# Fitting a nanobody to a GATA-type domain

The surface this nanobody covers is a patch of short strands and adjoining loops, mixing charged and hydrophobic side chains, on a GATA-type domain-containing protein from Cystobacterineae.

Target sequence: MPIDAYDDDDVREKDRSGRGPTDFDCPSCNANNPTESPLKDRDEVLCNYCGSHYQVRMSDEGRVKFREL

Starting nanobody: QVQLVESGGGLVQPGGSLRLSCAASGSNIAYANHGWYRQAPGKQRELVAHINIYGILYYADSVKGRFTISRDNAKNTVYLQMNSLKPEDTAVYYCNEVRRDDDDDDNYVGVYDYSWGQGTQVTVSS

Structure prediction before any mutation:
Amino acid sequence: MPIDAYDDDDVREKDRSGRGPTDFDCPSCNANNPTESPLKDRDEVLCNYCGSHYQVRMSDEGRVKFREL
Amino acid sequence: QVQLVESGGGLVQPGGSLRLSCAASGSNIAYANHGWYRQAPGKQRELVAHINIYGILYYADSVKGRFTISRDNAKNTVYLQMNSLKPEDTAVYYCNEVRRDDDDDDNYVGVYDYSWGQGTQVTVSS
Repeated sequence: MPIDAYDDDDVREKDRSGRGPTDFDCPSCNANNPTESPLKDRDEVLCNYCGSHYQVRMSDEGRVKFREL
Repeated sequence: QVQLVESGGGLVQPGGSLRLSCAASGSNIAYANHGWYRQAPGKQRELVAHINIYGILYYADSVKGRFTISRDNAKNTVYLQMNSLKPEDTAVYYCNEVRRDDDDDDNYVGVYDYSWGQGTQVTVSS
């Protein structure tokens, strides 16, 4: 097990929380929508171009899923 | 496995130029969206430039007119040309690739896979 400076869950959580994208591509119209902060699991987002509303679901393996609201 | 390798970073004086490269393997960049992001110490990662599969571009206001995203499909490489560099452009620059998964899963209308490079340091200092 490699030892980093922290050797605890804080490093993994900080890395995960700092890795979310600051934009999304709309599943309906494909427009890119910048966000003010990194996307987080269960965020609700609105496409500024077509007006569709989604809940974001995120996983640690880098998948981002959109559920229509 | 998709791998993205950034290169072209370095130390440059204010007003200088750099060209970053993001070489992709394990994927065809023509069928995915790509972005360049940067993160300075103590700050959140921010989107700098984006190009979608149709070639439609986005730039952050802070870099518009100075930076240009492009790609060369034959080399499977995405570029960021950075001109008129300023000290506030100092950051680690990351590229990403966003691929849409065609598999439907339950109630989702879109599923996307993200791949990130390891980053390349750009330092603008006199």

All structures and outcomes here are computed, and none has been tested experimentally. Numbering runs sequentially along each chain, without an antibody scheme, and residues are the binder's unless marked as the target's. Each round alters the incumbent, the best design so far, and its swaps carry forward only if the result is better.

## Round 1

Problem: What does Val98Arg + Asn107Asp + Tyr112Phe do in CDR3?

Solution: The predicted effect is positive, and this becomes the incumbent. Val98 only grazes target Asp25, whereas the long, positively charged Arg98 forms salt bridges with target Asp23 and Asp25. Phe112 keeps tyrosine's contacts and adds packing on target Asp25, while position 107 stays peripheral. Charge pairing is a plausible, though unisolated, cause.

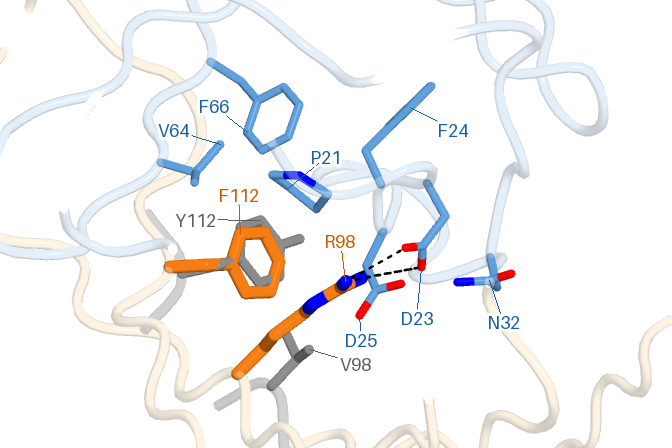
Tyr112Phe and Val98Arg near target Asp23, Asp25 and Phe66, with old side chains gray, new ones orange and target residues blue. Dashes in these pictures mark polar contacts in a single prediction; only those that persist from model to model count as bonds in the text.

## Round 2

Problem: How does Asn52Leu + Asp101Asn + Gly110Pro fare across CDR2 and CDR3?

Solution: The predicted effect is strongly negative, with no reliable pose. In the incumbent, Asn52 hydrogen-bonds to the backbone of target Asn30, Asp101 pairs with target Arg63, and Gly110 bonds backbone to backbone with target Phe66. Proline, rigid and lacking an amide hydrogen, may disrupt that strand-like pairing.

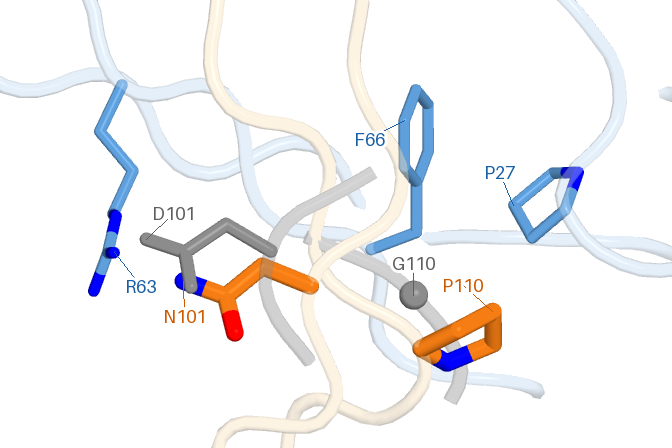
Gly110Pro and Asp101Asn with target Pro27, Arg63 and Phe66.

## Round 3

Problem: What follows from Arg100Leu + Asp113Glu + Tyr114Arg in CDR3?

Solution: A large negative effect is predicted. The pose shifts, and although Glu113 gains a salt bridge to target Arg63, Asp101 loses its own. Leu100 cannot keep arginine's hydrogen bond to the backbone of target Pro27, and Arg114 gives up tyrosine's packing on target Pro21.

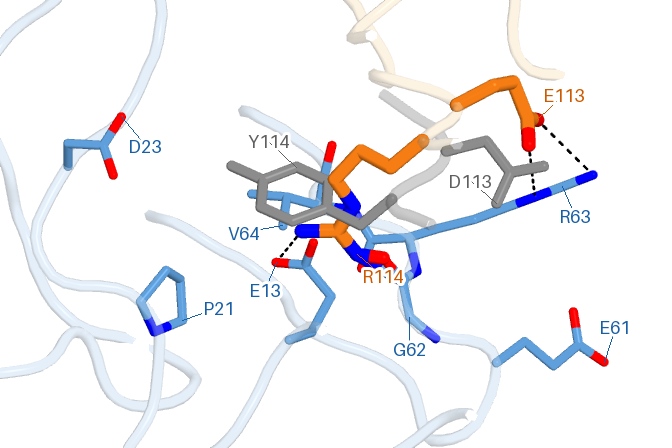
Tyr114Arg and Asp113Glu with target Pro21, Gly62, Arg63 and Val64.

## Round 4

Problem: How does Asn33Pro + Tyr114Trp, in CDR1 and CDR3, compare?

Solution: Its predicted effect is positive, making it the incumbent. Trp114 keeps tyrosine's packing on target Pro21 and Val64 and also reaches target Leu39 and Met58, so the larger ring probably fills this hydrophobic patch better. Pro33 trades hydrogen bonds to target Asp25 and Asn30 for packing on that aspartate.

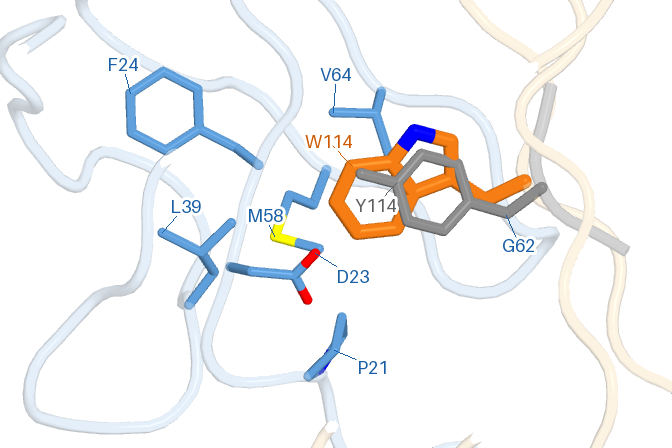
Tyr114Trp with target Pro21, Leu39, Met58 and Val64.

## Round 5

Problem: What happens with Asp105Tyr + Asp113Val + Trp114Tyr in CDR3?

Solution: The predicted effect is negative. Tyr114 no longer reaches target Leu39 or Met58, and Val113 rests against target Arg63 where aspartate made a salt bridge. Position 105 has no lasting contact either way. The result fits a preference for the larger ring at 114.

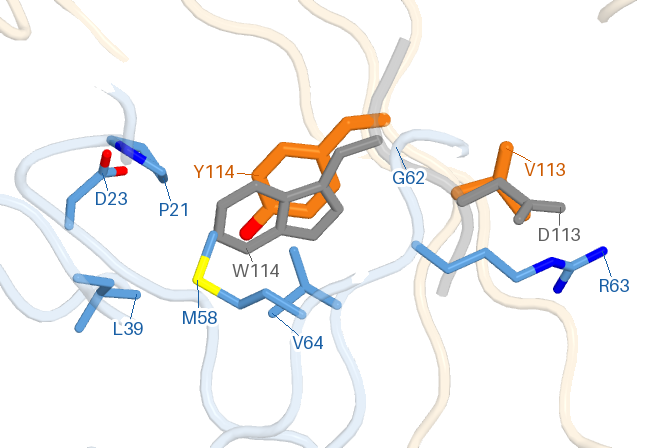
Trp114Tyr and Asp113Val with target Leu39, Met58 and Arg63.

## Round 6

Problem: Where does Tyr54Leu + Phe112Gln, in CDR2 and CDR3, leave the design?

Solution: The effect is predicted to be strongly negative. Leu54 loses tyrosine's packing on target Asn30. Gln112 gains a hydrogen bond to the backbone of target Asp25 but leaves target Pro27, suggesting that a polar bond poorly replaces a ring against that proline.

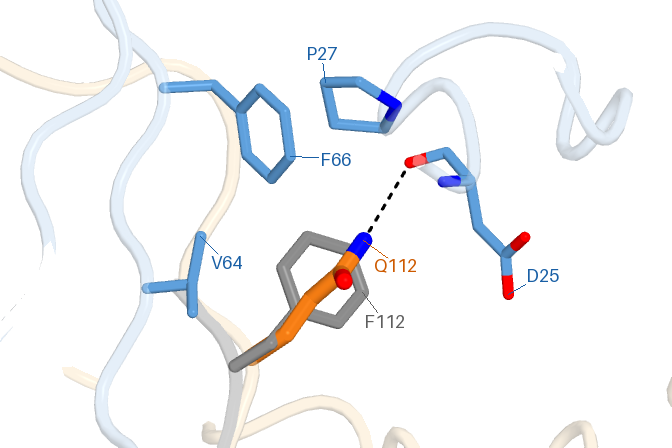
Phe112Gln with target Asp25, Pro27 and Phe66.

## Round 7

Problem: What comes of Ile53Leu + Asp103Asn + Tyr108Gln in CDR2 and CDR3?

Solution: The predicted effect is negative, by a wide margin. Tyr108 lies across target Arg57, Lys65, Phe66 and Arg67, where a flat ring suits the long side chains; glutamine retains only the lysine. Neutral Asn103 loses aspartate's salt bridge to target Arg63, and position 53 stays marginal.

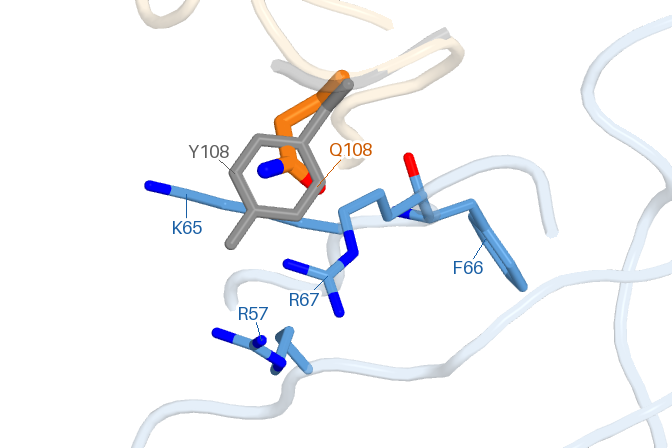
Tyr108Gln with target Arg57, Lys65, Phe66 and Arg67.

## Round 8

Problem: How does the design respond to His50Tyr + Asp103Ala + Trp114Arg in CDR2 and CDR3?

Solution: A strongly negative effect is predicted, and the placement becomes uncertain. The swaps remove the histidine that hydrogen-bonds to target Asp25, an acid paired with target Arg63, and the ring on the patch around target Leu39. Any of these could be responsible.

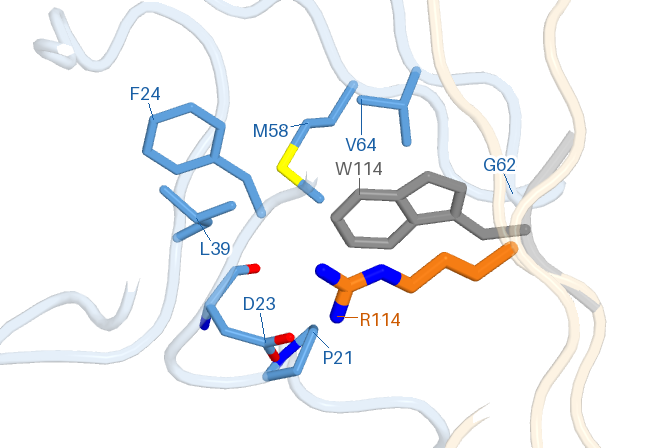
Trp114Arg, overlaid on the earlier design's pose, with target Pro21, Leu39, Met58 and Val64.

## Round 9

Problem: What does His50Asn + Tyr108Gln do in CDR2 and CDR3?

Solution: Here the predicted effect is negative. Gln108 again touches only target Lys65, and Asn50 stays against target Asn32 but loses histidine's bond to target Asp25. Elsewhere, Arg98 lets go of target Asp23, and a new salt bridge from Asp107 to target Arg67 apparently cannot compensate.

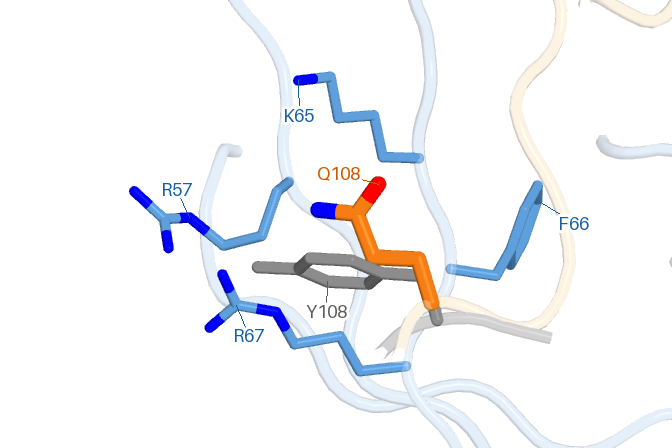
Tyr108Gln beside target Arg57, Lys65 and Arg67.

## Round 10

Problem: How does Arg98Leu + Arg100Leu + Asp107Phe fare in CDR3?

Solution: Its predicted effect is heavily negative, and no dependable pose emerges. Leucine can reproduce neither Arg98's salt bridges to target Asp23 and Asp25 nor Arg100's bond to the backbone of target Pro27. These seem likelier causes than replacing Asp107, which only brushes target Arg67.

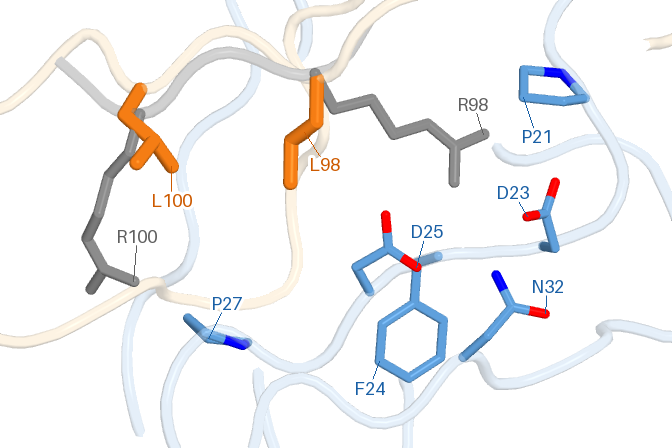
Arg98Leu and Arg100Leu, overlaid on the earlier design's pose, with target Asp23, Asp25 and Pro27.

## Round 11

Problem: What follows from Asp105Ser + Val109Leu + Phe112His in CDR3?

Solution: The predicted effect is strongly negative, leaving the pose unresolved. Val109 normally nestles against target Pro27, Tyr54 and Phe66, and Phe112 shares that proline and phenylalanine. Longer leucine may crowd the site, or polar histidine may suit it poorly. Asp105 has no persistent contact to lose.

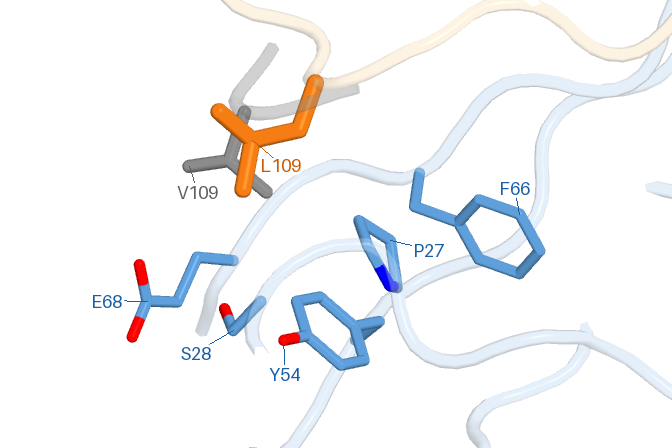
Val109Leu with target Pro27, Tyr54 and Phe66.

## Round 12

Problem: How does Arg98Asn + Val111Ile + Trp114Gln in CDR3 compare?

Solution: A large negative effect is predicted. The pose moves, and Asn98 offers only a hydrogen bond to target Asp25 in place of the salt bridges. Gln114 loses tryptophan's hydrophobic packing and its backbone bond to target Gly62. Ile111 keeps valine's contact with target Lys65 but leaves target Arg63.

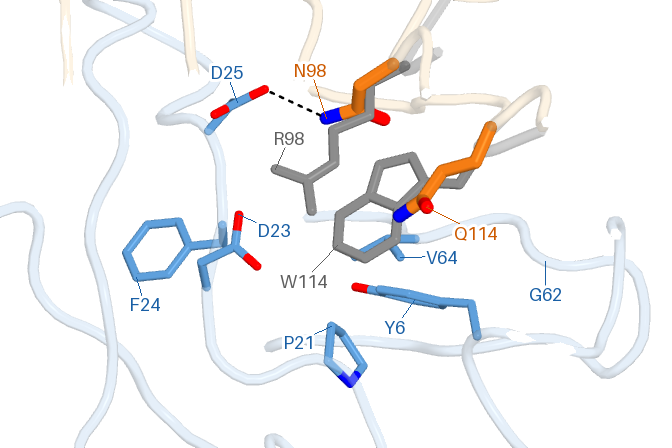
Trp114Gln and Arg98Asn with target Asp23, Asp25, Gly62 and Val64.

## Round 13

Problem: What happens with Tyr58Arg + Asp107Arg + Phe112Ile in CDR2 and CDR3?

Solution: The effect is predicted to be negative. Arg58 gains a hydrogen bond to target Asn32 and packing on target Pro34, while position 107 remains peripheral. Ile112 keeps target Phe66 but loses target Pro27, hinting that hydrophobicity without the ring's reach is insufficient.

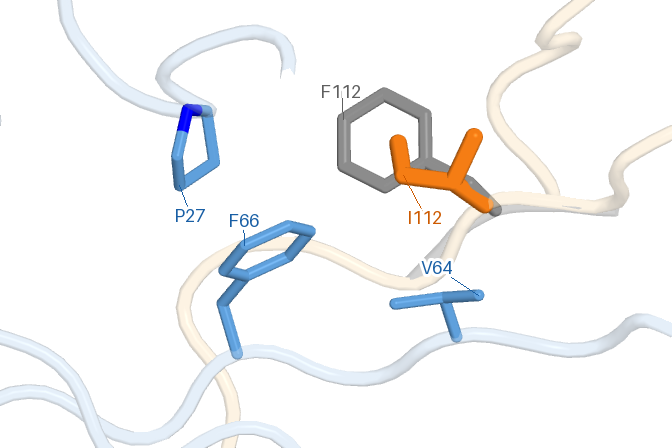
Phe112Ile with target Pro27, Val64 and Phe66.

## Round 14

Problem: What comes of Arg100Gln + Phe112Leu + Asp113Asn in CDR3?

Solution: The predicted effect is strongly negative, with no trustworthy placement. Arg100 and Phe112 both meet target Pro27 in the incumbent, so changing them together may loosen the hold there. The acid paired with target Arg63 also goes, and the causes cannot be separated.

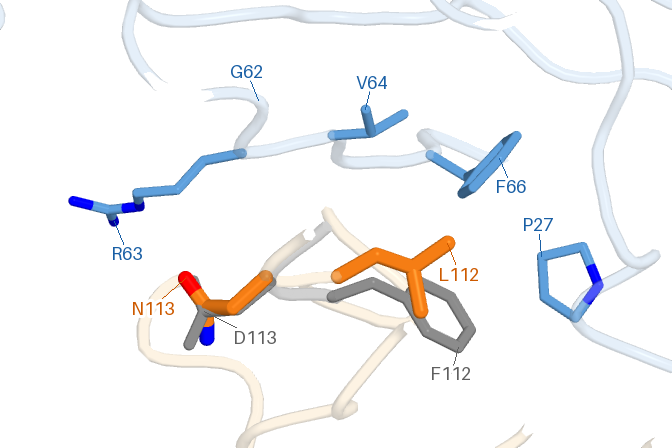
Phe112Leu and Asp113Asn with target Pro27, Arg63 and Phe66.

## Round 15

Problem: Where does Tyr58Ala + Arg100Leu + Val109Glu, in CDR2 and CDR3, leave the design?

Solution: A strongly negative effect is predicted, without a credible pose. Glu109 would bring charge into valine's hydrophobic site, near acidic target Glu68, and Leu100 again removes the side chain bonded to target Pro27. Tyr58, only skimming target Asn32, probably matters less.

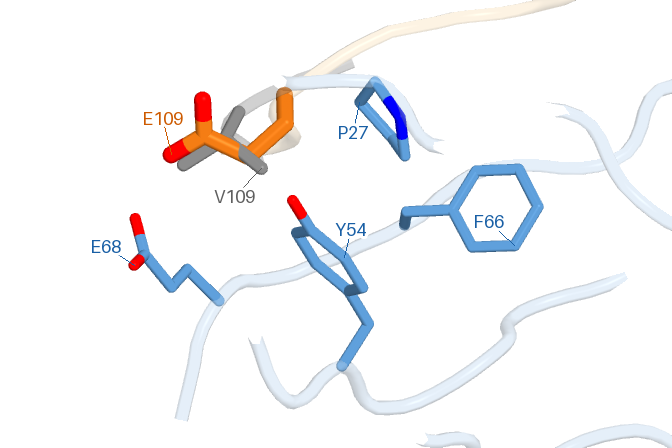
Val109Glu with target Pro27, Tyr54, Phe66 and Glu68.

## Round 16

Problem: What does Arg98Lys + Arg100Lys + Asp113Ser do in CDR3?

Solution: Its predicted effect is strongly negative. Lys98 pairs with target Asp23 but not Asp25, Lys100 loses the bond to target Pro27, and Ser113 forms no salt bridge with target Arg63. Lysine preserves the charge, so arginine's length and broad hydrogen-bonding tip may be what counts.

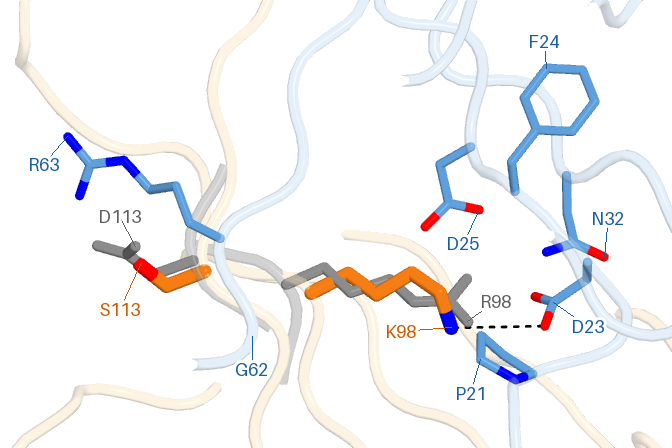
Arg98Lys and Asp113Ser with target Asp23, Asp25 and Arg63.

## Round 17

Problem: How does Ile53His + Arg98His + Asp103Tyr fare in CDR2 and CDR3?

Solution: The predicted effect is negative and large. Shorter, mostly neutral His98 hydrogen-bonds to target Asp25 but makes none of arginine's salt bridges. Tyr103 forfeits aspartate's pairing with target Arg63, while position 53 still only grazes target Asn30.

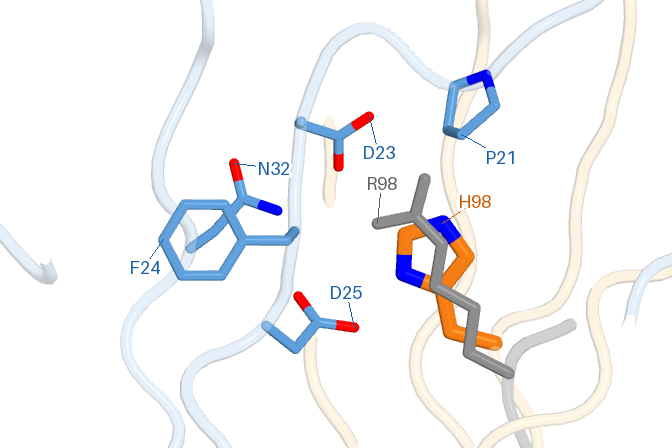
Arg98His with target Asp23 and Asp25.

## Round 18

Problem: What follows from Pro33Asn + Tyr58Val + Asp113Val, spread over all three CDRs?

Solution: The predicted effect is positive, and this becomes the incumbent. Asn33 restores hydrogen bonds to target Asp25 and Asn30, and framework Arg45 gains a backbone bond with target Arg19. Val58 stays marginal. Val113 gives up the salt bridge to target Arg63, so that pairing appears dispensable, which points toward the tryptophan's loss as the cost in round 5.

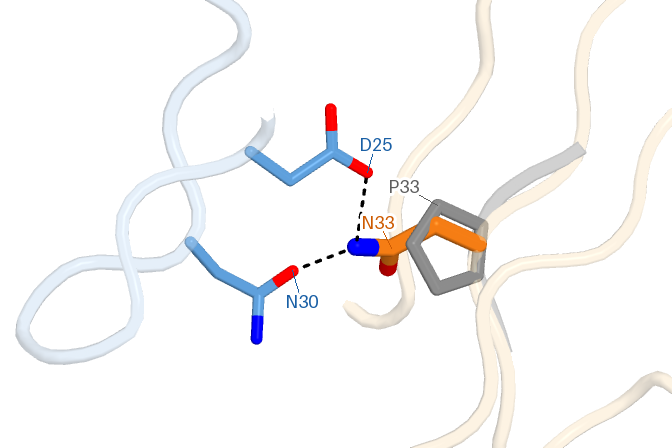
Pro33Asn with target Asp25 and Asn30.

## Round 19

Problem: How does Arg98Val + Phe112Tyr in CDR3 compare?

Solution: A large negative effect is predicted. Val98 loses the salt bridges to target Asp23 and Asp25. Tyr112 leaves that second aspartate but keeps target Pro27 and Phe66 and gains a bond to the backbone of target Cys26. This reversal supports the value of Arg98 and Phe112 together, with the arginine the likelier contributor.

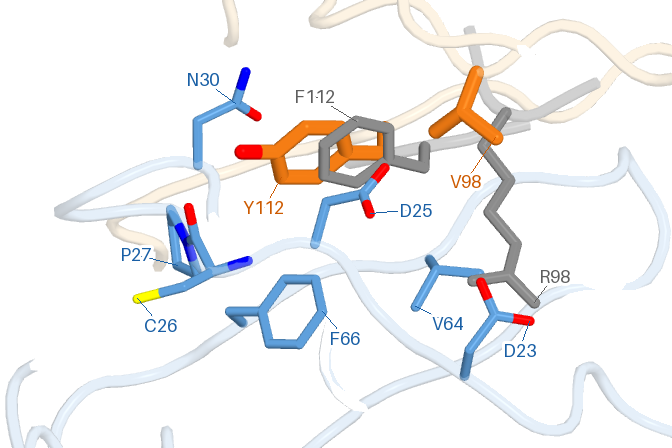
Phe112Tyr and Arg98Val with target Asp23, Asp25, Cys26 and Pro27.

## What this target wants

The best design comes from round 18 and carries Tyr58Val + Val98Arg + Asn107Asp + Tyr112Phe + Asp113Val + Tyr114Trp. Its predicted effect relative to the start is strongly positive, and its interface is confidently modelled.

Final sequence: QVQLVESGGGLVQPGGSLRLSCAASGSNIAYANHGWYRQAPGKQRELVAHINIYGILVYADSVKGRFTISRDNAKNTVYLQMNSLKPEDTAVYYCNERRRDDDDDDDYVGVFVWSWGQGTQVTVSS

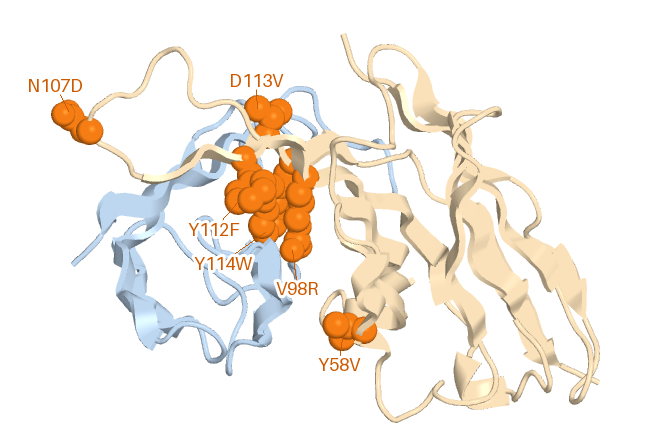
The whole final complex, with the target pale blue, the binder pale orange and side chains that differ from the start as orange spheres.

No swap is tested alone, so preferences at single positions are inferences. The predictions favor a CDR3 whose backbone pairs with target Gly62, Val64 and Phe66, with glycine kept at 110. Along it they favor tyrosine at 108 across the target's basic side chains, compact valine at 109 and phenylalanine at 112 against target Pro27 and Phe66, and tryptophan at 114 on target Pro21, Leu39 and Val64.

On the polar side, they favor arginine at 98 spanning target Asp23 and Asp25, arginine at 100 for the backbone of target Pro27, and His50 and Asn33 around target Asp25, though proline at 33 is tolerated. Acids in the 101 to 104 stretch suit target Arg63, while positions 58 and 113 accept valine.

The predictions disfavor replacing either arginine, even with lysine, shrinking or removing the rings at 108, 112 and 114, and putting charge into the hydrophobic sites at 109 and 114.